Researcher: The target is a 2Fe-2S ferredoxin-type domain-containing protein from Bergeyella porcorum, or possibly one domain of it. The binder is a nanobody.

Target sequence: MVEAVNIEFQFNGEVFHTVLPDNRNKILQSLSMQNFKVPFSCKSGICGSCECQLLEGDVELLENEYLTEREESQGKILACMSFALSQNIKIDFDKI

Starting nanobody: QVQLQESGGGSVQAGGSLTLSCAASGYTSNISSMGWFRQAPGKENEGVAAIYIRIGYITYADSVKGRFTISRDNAKDTVYLRMNSLKPEDTAIYYCASRERRPPRVSYERYWGQGTQVTVSS

Here is the predicted structure of the unmutated complex.
Amino acid sequence: MVEAVNIEFQFNGEVFHTVLPDNRNKILQSLSMQNFKVPFSCKSGICGSCECQLLEGDVELLENEYLTEREESQGKILACMSFALSQNIKIDFDKI
Amino acid sequence: QVQLQESGGGSVQAGGSLTLSCAASGYTSNISSMGWFRQAPGKENEGVAAIYIRIGYITYADSVKGRFTISRDNAKDTVYLRMNSLKPEDTAIYYCASRERRPPRVSYERYWGQGTQVTVSS
């Protein structure tokens, strides 16, 4: 539905930029498919290692057992459980 | 505000089938997902299945994969849970739930139905 998703993400103090062809795959999976080194991903479930801060753009966050309502309201997402809903996404995997 | 009305619960023998439905009414234009949760006696509430309307994604709990099917009527704000090959462990109160996305952020509000009892006898 959304095409040419521009993603900027910060991981381990470095900032990366890429363009996903579309939003048909979860964000973390899409980054891994482009051979970016990303946080550990779980095989079949929600894991906290893909937690990140959404800085710009919109995502659809699937139901999860990890994030609280408060964390979601602060803009935290799980990249392994999120689909892009906008053409520009900025996320930060590093804690502040 | 969204109101959710479940129907279709009841009693069935193990191996049997039931179909639950959930009709959404009220302020439904921003519903991002609809789905089902269940709570068995003495247990915590658990997610069963969900459909994410904007992205067309469907999820299931591992315990129901291959037996349960969630679907949505495209012309209505109604979702269905077809439950096949029912087991006594599926006995629970089943709750319809919806999430409404608050633009422009990922913040969500969740609404719940009153629940419908499903009882599976051995």

What is the site like?

Modeller: It spans strands, loops and a helix, mixing acidic target residues (D58, E60, E63, E72) with hydrophobic ones (V59, L62, I77, F83, L85). All structures and outcomes here come from a prediction model, not measurement, and real binding may differ. Numbering runs sequentially along each chain, without an antibody scheme.

The binder's CDR2 loop brings Y52, I55 and Y57 against target E60, L62 and F83. In CDR3, R99, R101 and R110 form salt bridges, V106 meets target V59 and I77, and Y108 supplies hydrogen bonds. Each round edits the parent sequence, meaning the best nanobody so far.

Researcher: What happens in the first round, with I55W, R101Y and Y108H?

Modeller: Predicted affinity falls sharply, and the binder cannot be placed reliably. In the parent sequence, I55 rests against target E60 and F83, R101 pairs with target D58, and Y108 hydrogen-bonds to target E60. Added bulk, lost charge or shorter reach could each be responsible.

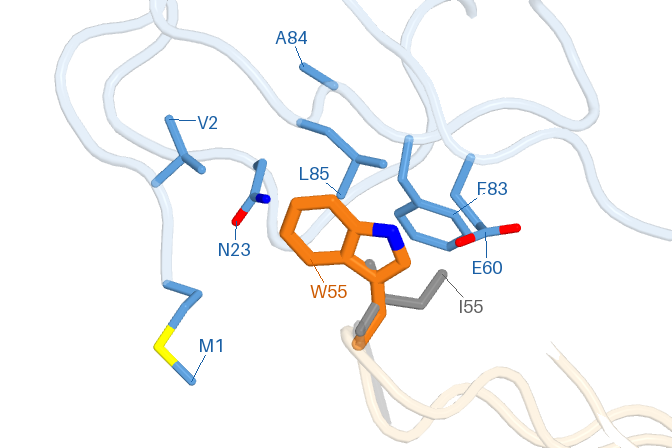
I55W is overlaid on the earlier pose near target N23, E60 and F83, with the old side chain gray, the new one orange and target residues blue. Dashes in these pictures mark polar contacts in a single prediction; the text goes by what most predictions agree on, which may be fewer bonds.

Researcher: What about Y108T alone?

Modeller: It is a poorer predicted binder, with an uncertain pose. The tyrosine lies against target E60 and hydrogen-bonds to both that residue and the backbone of target L61. Threonine keeps a hydroxyl but is probably too short to reach them.

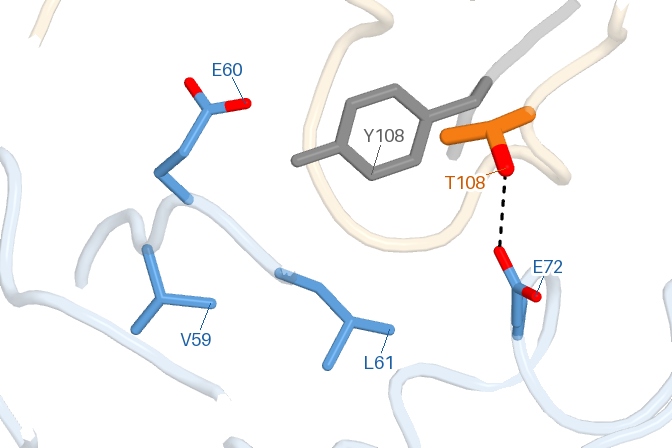
Y108T is shown with target V59, E60, L61 and E72.

Researcher: And T59W, in CDR2?

Modeller: The modelled interface deteriorates badly, leaving no dependable pose. Binder T59 has no consistent target contact, so lost contacts do not explain this. Tryptophan may simply be too large here.

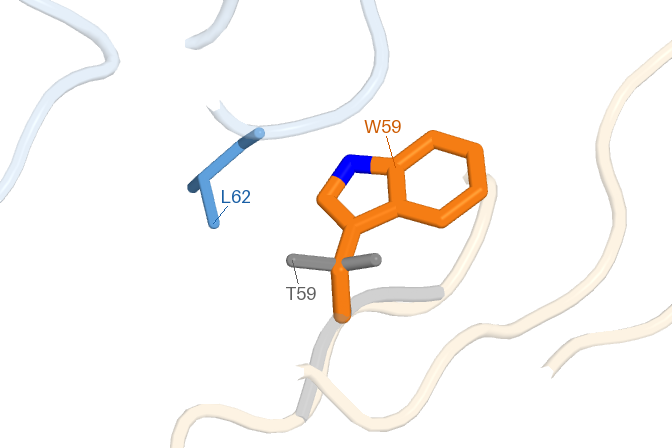
T59W is overlaid on the earlier pose beside target L62.

Researcher: How does Y57E fare?

Modeller: Predicted affinity falls steeply, and the placement becomes unclear. Y57 covers target L62 and F83. Glutamate replaces its aromatic ring with a negative charge, probably a poor match for a hydrophobic patch on an acidic surface.

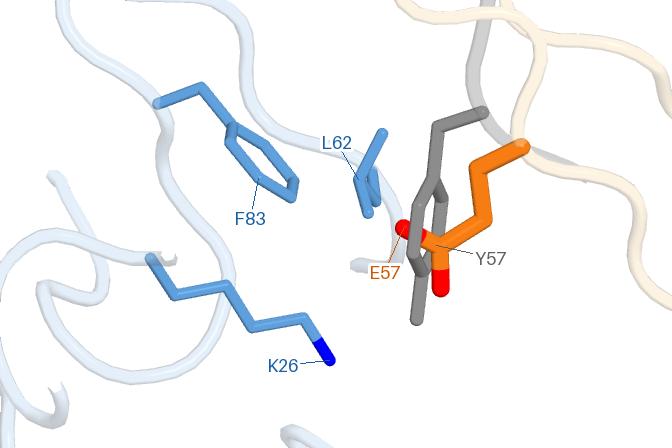
Y57E is shown with target K26, L62 and F83.

Researcher: What comes of combining S32D, R54Y and R110L?

Modeller: The result is a far poorer predicted binder with no settled pose. Binder S32 and R54 only graze the target, both near its E60, while R110 forms a salt bridge with target E63. Every edit makes the binder more negative, which plausibly matters against these acids.

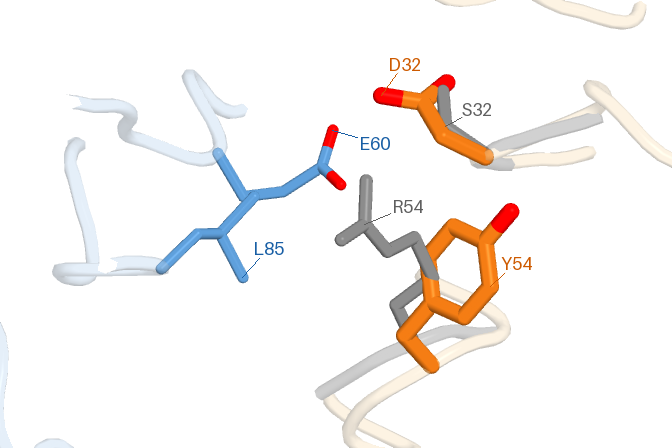
R54Y and S32D are overlaid on the earlier pose near target E60 and L85.

Researcher: And R54L by itself?

Modeller: The modelled interface improves, and R54L enters the parent sequence. Where arginine only skims target E60 and L85, leucine settles against that L85. A hydrophobic contact seems more useful here than a positive charge without a firm partner.

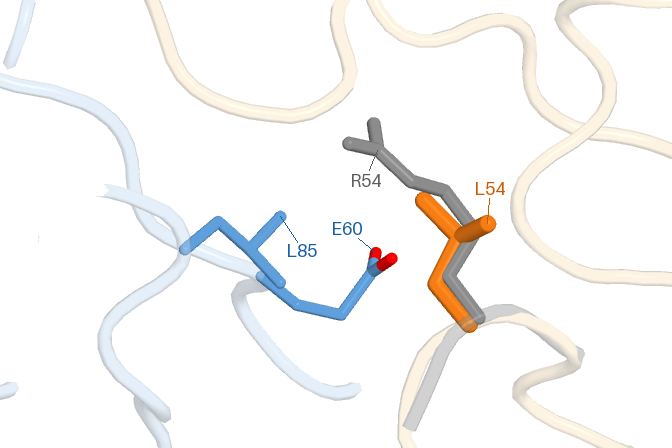
R54L is shown with target E60 and L85.

Researcher: What do T59I, R101W and P104H do together?

Modeller: Predicted affinity falls. Tryptophan keeps R101's contact with target L85 but loses the salt bridge to target D58, and isoleucine loses T59's faint touch on target L62. Binder position 104 goes from glancing contacts to a backbone hydrogen bond with target D58, and nearby CDR3 residues gain contacts too. The lost salt bridge may outweigh those gains, though no edit is isolated.

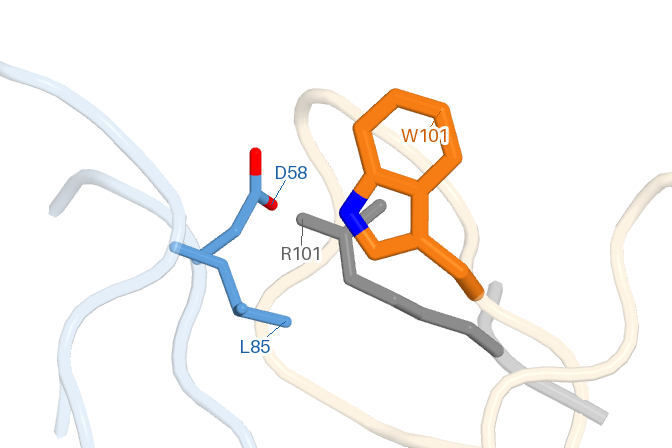
R101W is shown with target D58 and L85.

Researcher: How about Y57M?

Modeller: It is a much poorer predicted binder, lacking a reliable pose. Methionine is hydrophobic, so that property alone appears insufficient. Target L62 and F83 may need tyrosine's flat ring, or its hydroxyl may matter nearby.

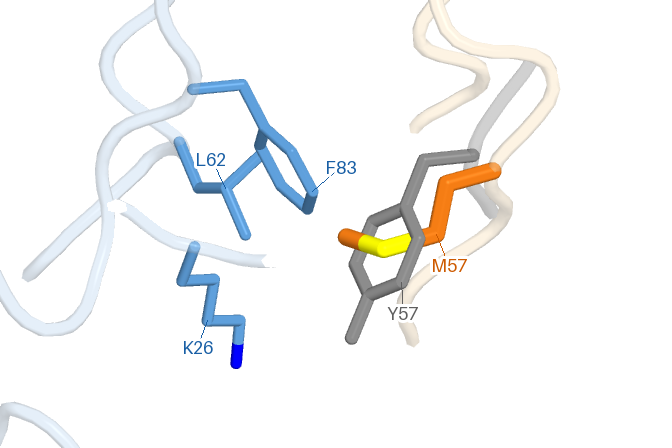
Y57M is shown with target K26, L62 and F83.

Researcher: What follows from Y52T, R105K and R110Q?

Modeller: The modelled interface deteriorates severely, and the pose is unresolved. Y52 lies against target E60 and L62 and hydrogen-bonds to the backbone of target E63. R105 bonds to the backbone of target Q74, and R110 pairs with target E63. Shorter side chains put all of this at risk, but the blame cannot be divided.

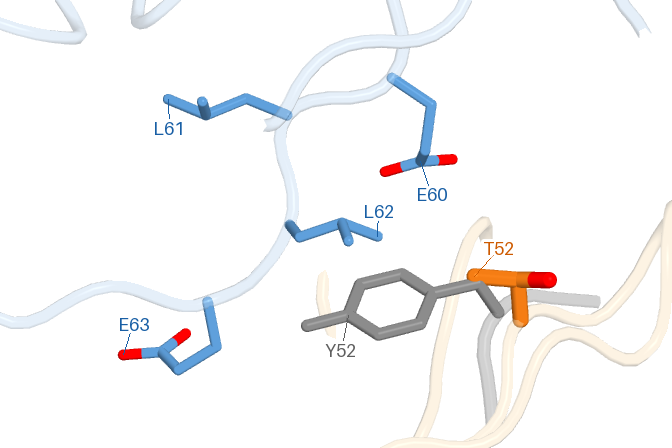
Y52T is overlaid on the earlier pose near target E60, L61, L62 and E63.

Researcher: And the round with Y57F, P103E and S107L?

Modeller: Predicted affinity falls a long way, with no trustworthy placement. Phenylalanine retains the ring that meets target L62 and F83 but drops the hydroxyl. P103E puts an acid where proline brushes target D58, and may also loosen the loop. S107 has no regular contact to lose. The hydroxyl's role cannot be separated from the other changes.

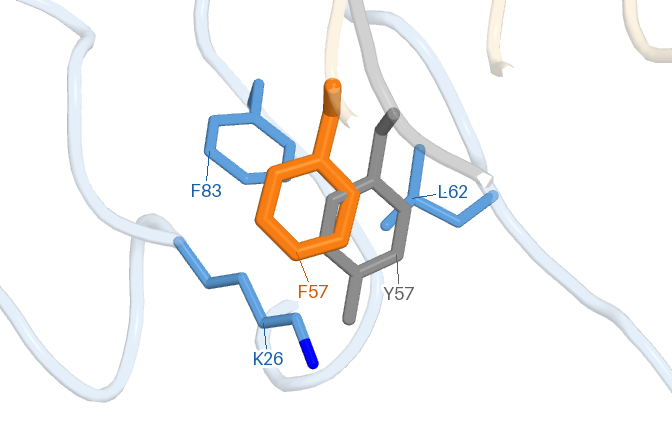
Y57F is shown with target K26, L62 and F83.

Researcher: What about I55R, Y57W and Y108N?

Modeller: They give a far poorer predicted binder whose position is uncertain. I55 and Y57 both lean on target F83, where larger replacements may fit badly. Y108 has no stable contact in the current parent sequence, so its part is harder to read.

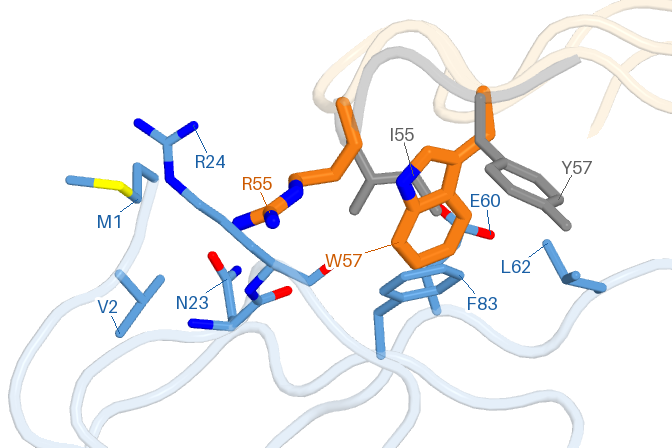
Y57W and I55R are overlaid on the earlier pose near target N23, E60, L62 and F83.

Researcher: What does Y108D do alone?

Modeller: The modelled interface deteriorates greatly, and no clear pose emerges. With Y108 disengaged in this parent sequence, lost contacts offer no explanation. Repulsion between aspartate and nearby target E69 and E72 is one possibility.

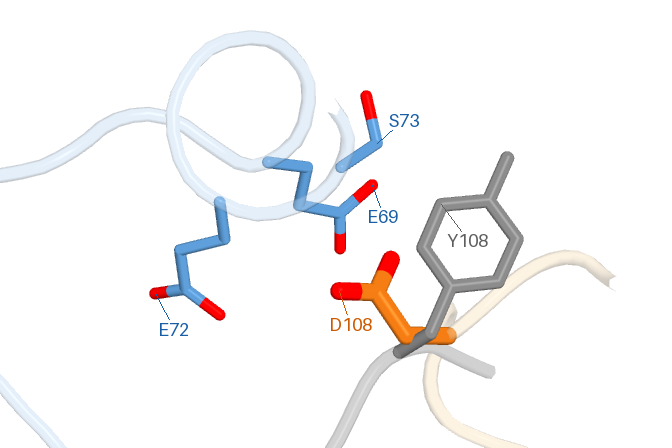
Y108D is overlaid on the earlier pose near target E69, E72 and S73.

Researcher: And P104I?

Modeller: Predicted affinity is essentially unchanged, and the parent sequence keeps proline. P104 only grazes target L54, G57 and D58, and isoleucine finds no lasting contact, suggesting that neither contributes much directly.

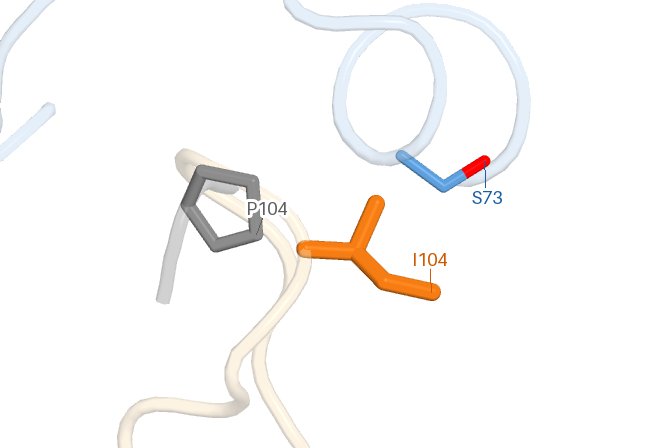
P104I is shown near target S73, with the old binder overlaid on the new pose.

Researcher: How does V106P turn out?

Modeller: Predicted affinity rises sharply, and the edit is carried forward. Valine contacts target L61 and I77, whereas proline nestles against target V59, G75 and I77. Binder Y108 also regains its packing against target E60 and its hydrogen bonds to that residue and the target L61 backbone. Proline restricts the backbone, so it may hold CDR3 in a shape that serves both positions.

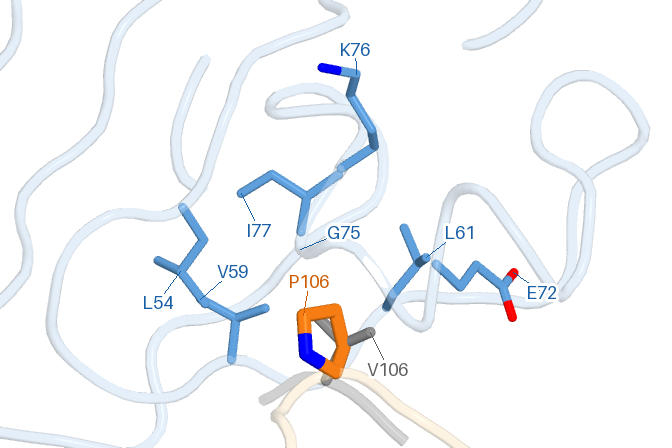
V106P is shown with target V59, L61, G75, I77 and their neighbours.

Researcher: What happens with R101Y on its own?

Modeller: The variant is a much poorer predicted binder. R101 now forms salt bridges with target D58 and E60 and bonds to the backbone of target V59. Tyrosine hydrogen-bonds to target D58 and touches target L85, but carries no charge. Despite some gains elsewhere, P106 loses target V59 and I77, and Y108 loses its bond to target E60. The arginine appears to anchor the loop.

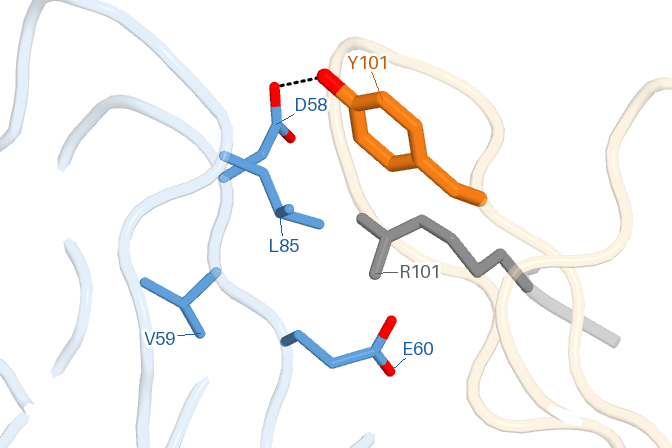
R101Y is shown with target D58, V59, E60 and L85.

Researcher: And I55V, G56D and R105Y together?

Modeller: The modelled interface improves, and all three join the parent sequence. Valine preserves isoleucine's contacts with target E60 and F83, while position 56 still has no steady partner. Tyrosine stays against target D58, giving up the salt bridge that R105 makes there. Binder Y57 gains contact with target K26, so CDR2 may sit better, but no single edit can take the credit.

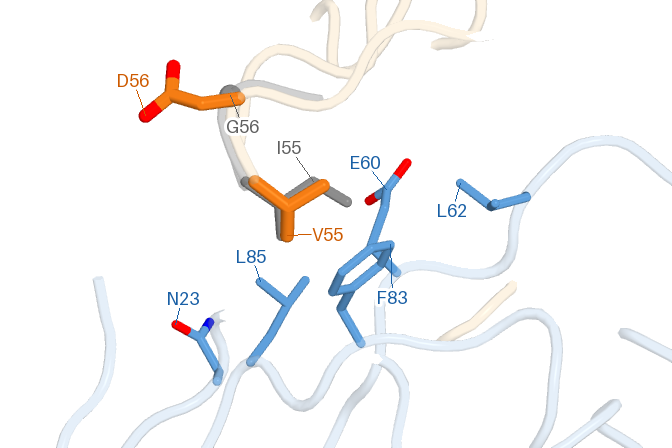
I55V and G56D are shown with target N23, E60, L62, F83 and L85.

Researcher: What does S32D do without other edits?

Modeller: Predicted affinity falls heavily. In this parent sequence, S32 in CDR1 hydrogen-bonds to target E60. Aspartate instead puts a negative charge beside that glutamate, and binder Y108 loses its hold on it as well. Repulsion is the likely cause.

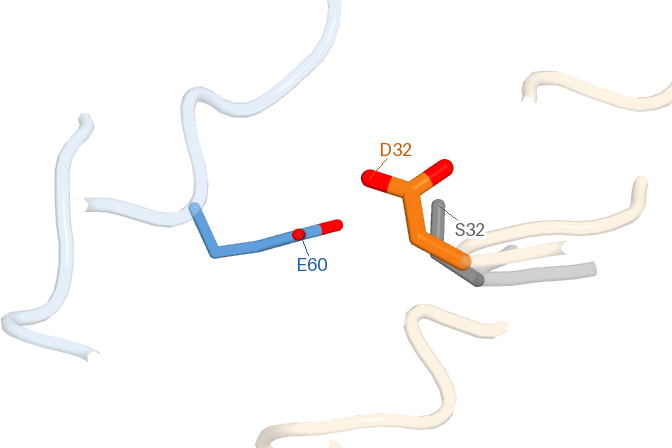
S32D is shown with target E60.

Researcher: How about Y52M, Y105F and P106F?

Modeller: The modelled interface deteriorates drastically, with no credible pose. Methionine lacks the hydroxyl that Y52 can offer the backbone of target E63, and phenylalanine may be too bulky where P106 meets target V59 and I77. Y105F, beside target D58, looks milder, though its effect is not isolated.

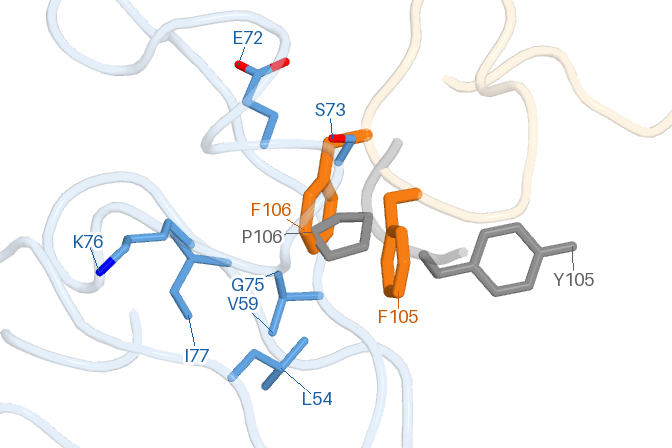
P106F and Y105F are shown with target V59, G75, I77 and their neighbours.

Researcher: And Y108K?

Modeller: That makes a far poorer predicted binder. Lysine finds no stable partner, losing tyrosine's bonds to target E60 and the target L61 backbone. Binder R99 and R101 also lose their salt bridges to target E60, and new contacts elsewhere, such as binder F37 with target E63, apparently do not compensate. Even on an acidic site, positive charge seems no substitute for tyrosine's shape and hydrogen bonding.

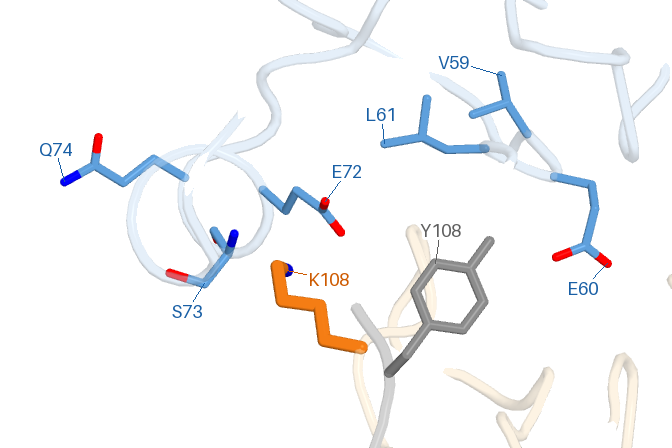
Y108K is shown with target V59, E60, L61, E72, S73 and Q74.

Researcher: Which design is best overall?

Modeller: The one carrying R54L, I55V, G56D, R105Y and V106P. It is a far better predicted binder than the start, with a confidently modelled interface.

Final nanobody: QVQLQESGGGSVQAGGSLTLSCAASGYTSNISSMGWFRQAPGKENEGVAAIYILVDYITYADSVKGRFTISRDNAKDTVYLRMNSLKPEDTAIYYCASRERRPPYPSYERYWGQGTQVTVSS

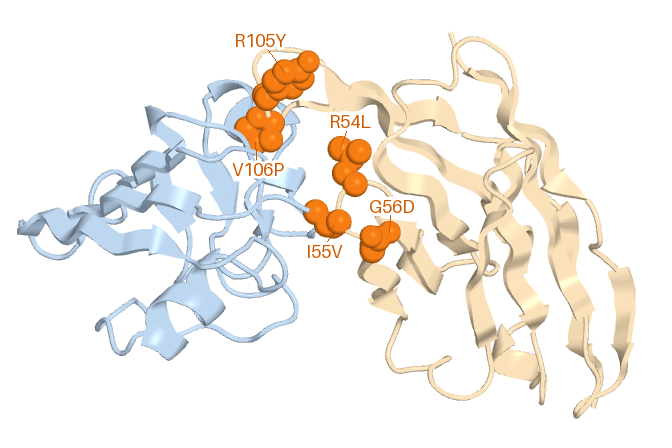
The whole final complex is shown with the target pale blue, the binder pale orange and side chains that differ from the start as orange spheres.

Researcher: What does this target want from a binder?

Modeller: The predictions favor arginines at binder positions 99, 101 and 110, pairing with target D58, E60, E63, E69 and E72. Target E60 is a hub, also taking hydrogen bonds from the binder's neutral S32 and Y108. Around this polar core, they favor tyrosines at 52 and 57 against target L62, leucine at 54 against target L85, valine or isoleucine at 55 against target F83, and proline at 106 against target V59 and I77.

They disfavor acids at binder positions 32, 57 and 108, although the best design carries one at 56, which makes no steady contact. They also argue against aromatics at 101, tryptophan at 59, methionine at 57 and every replacement tried for Y108. Charge appears to help where the side chain also fits and reaches a partner.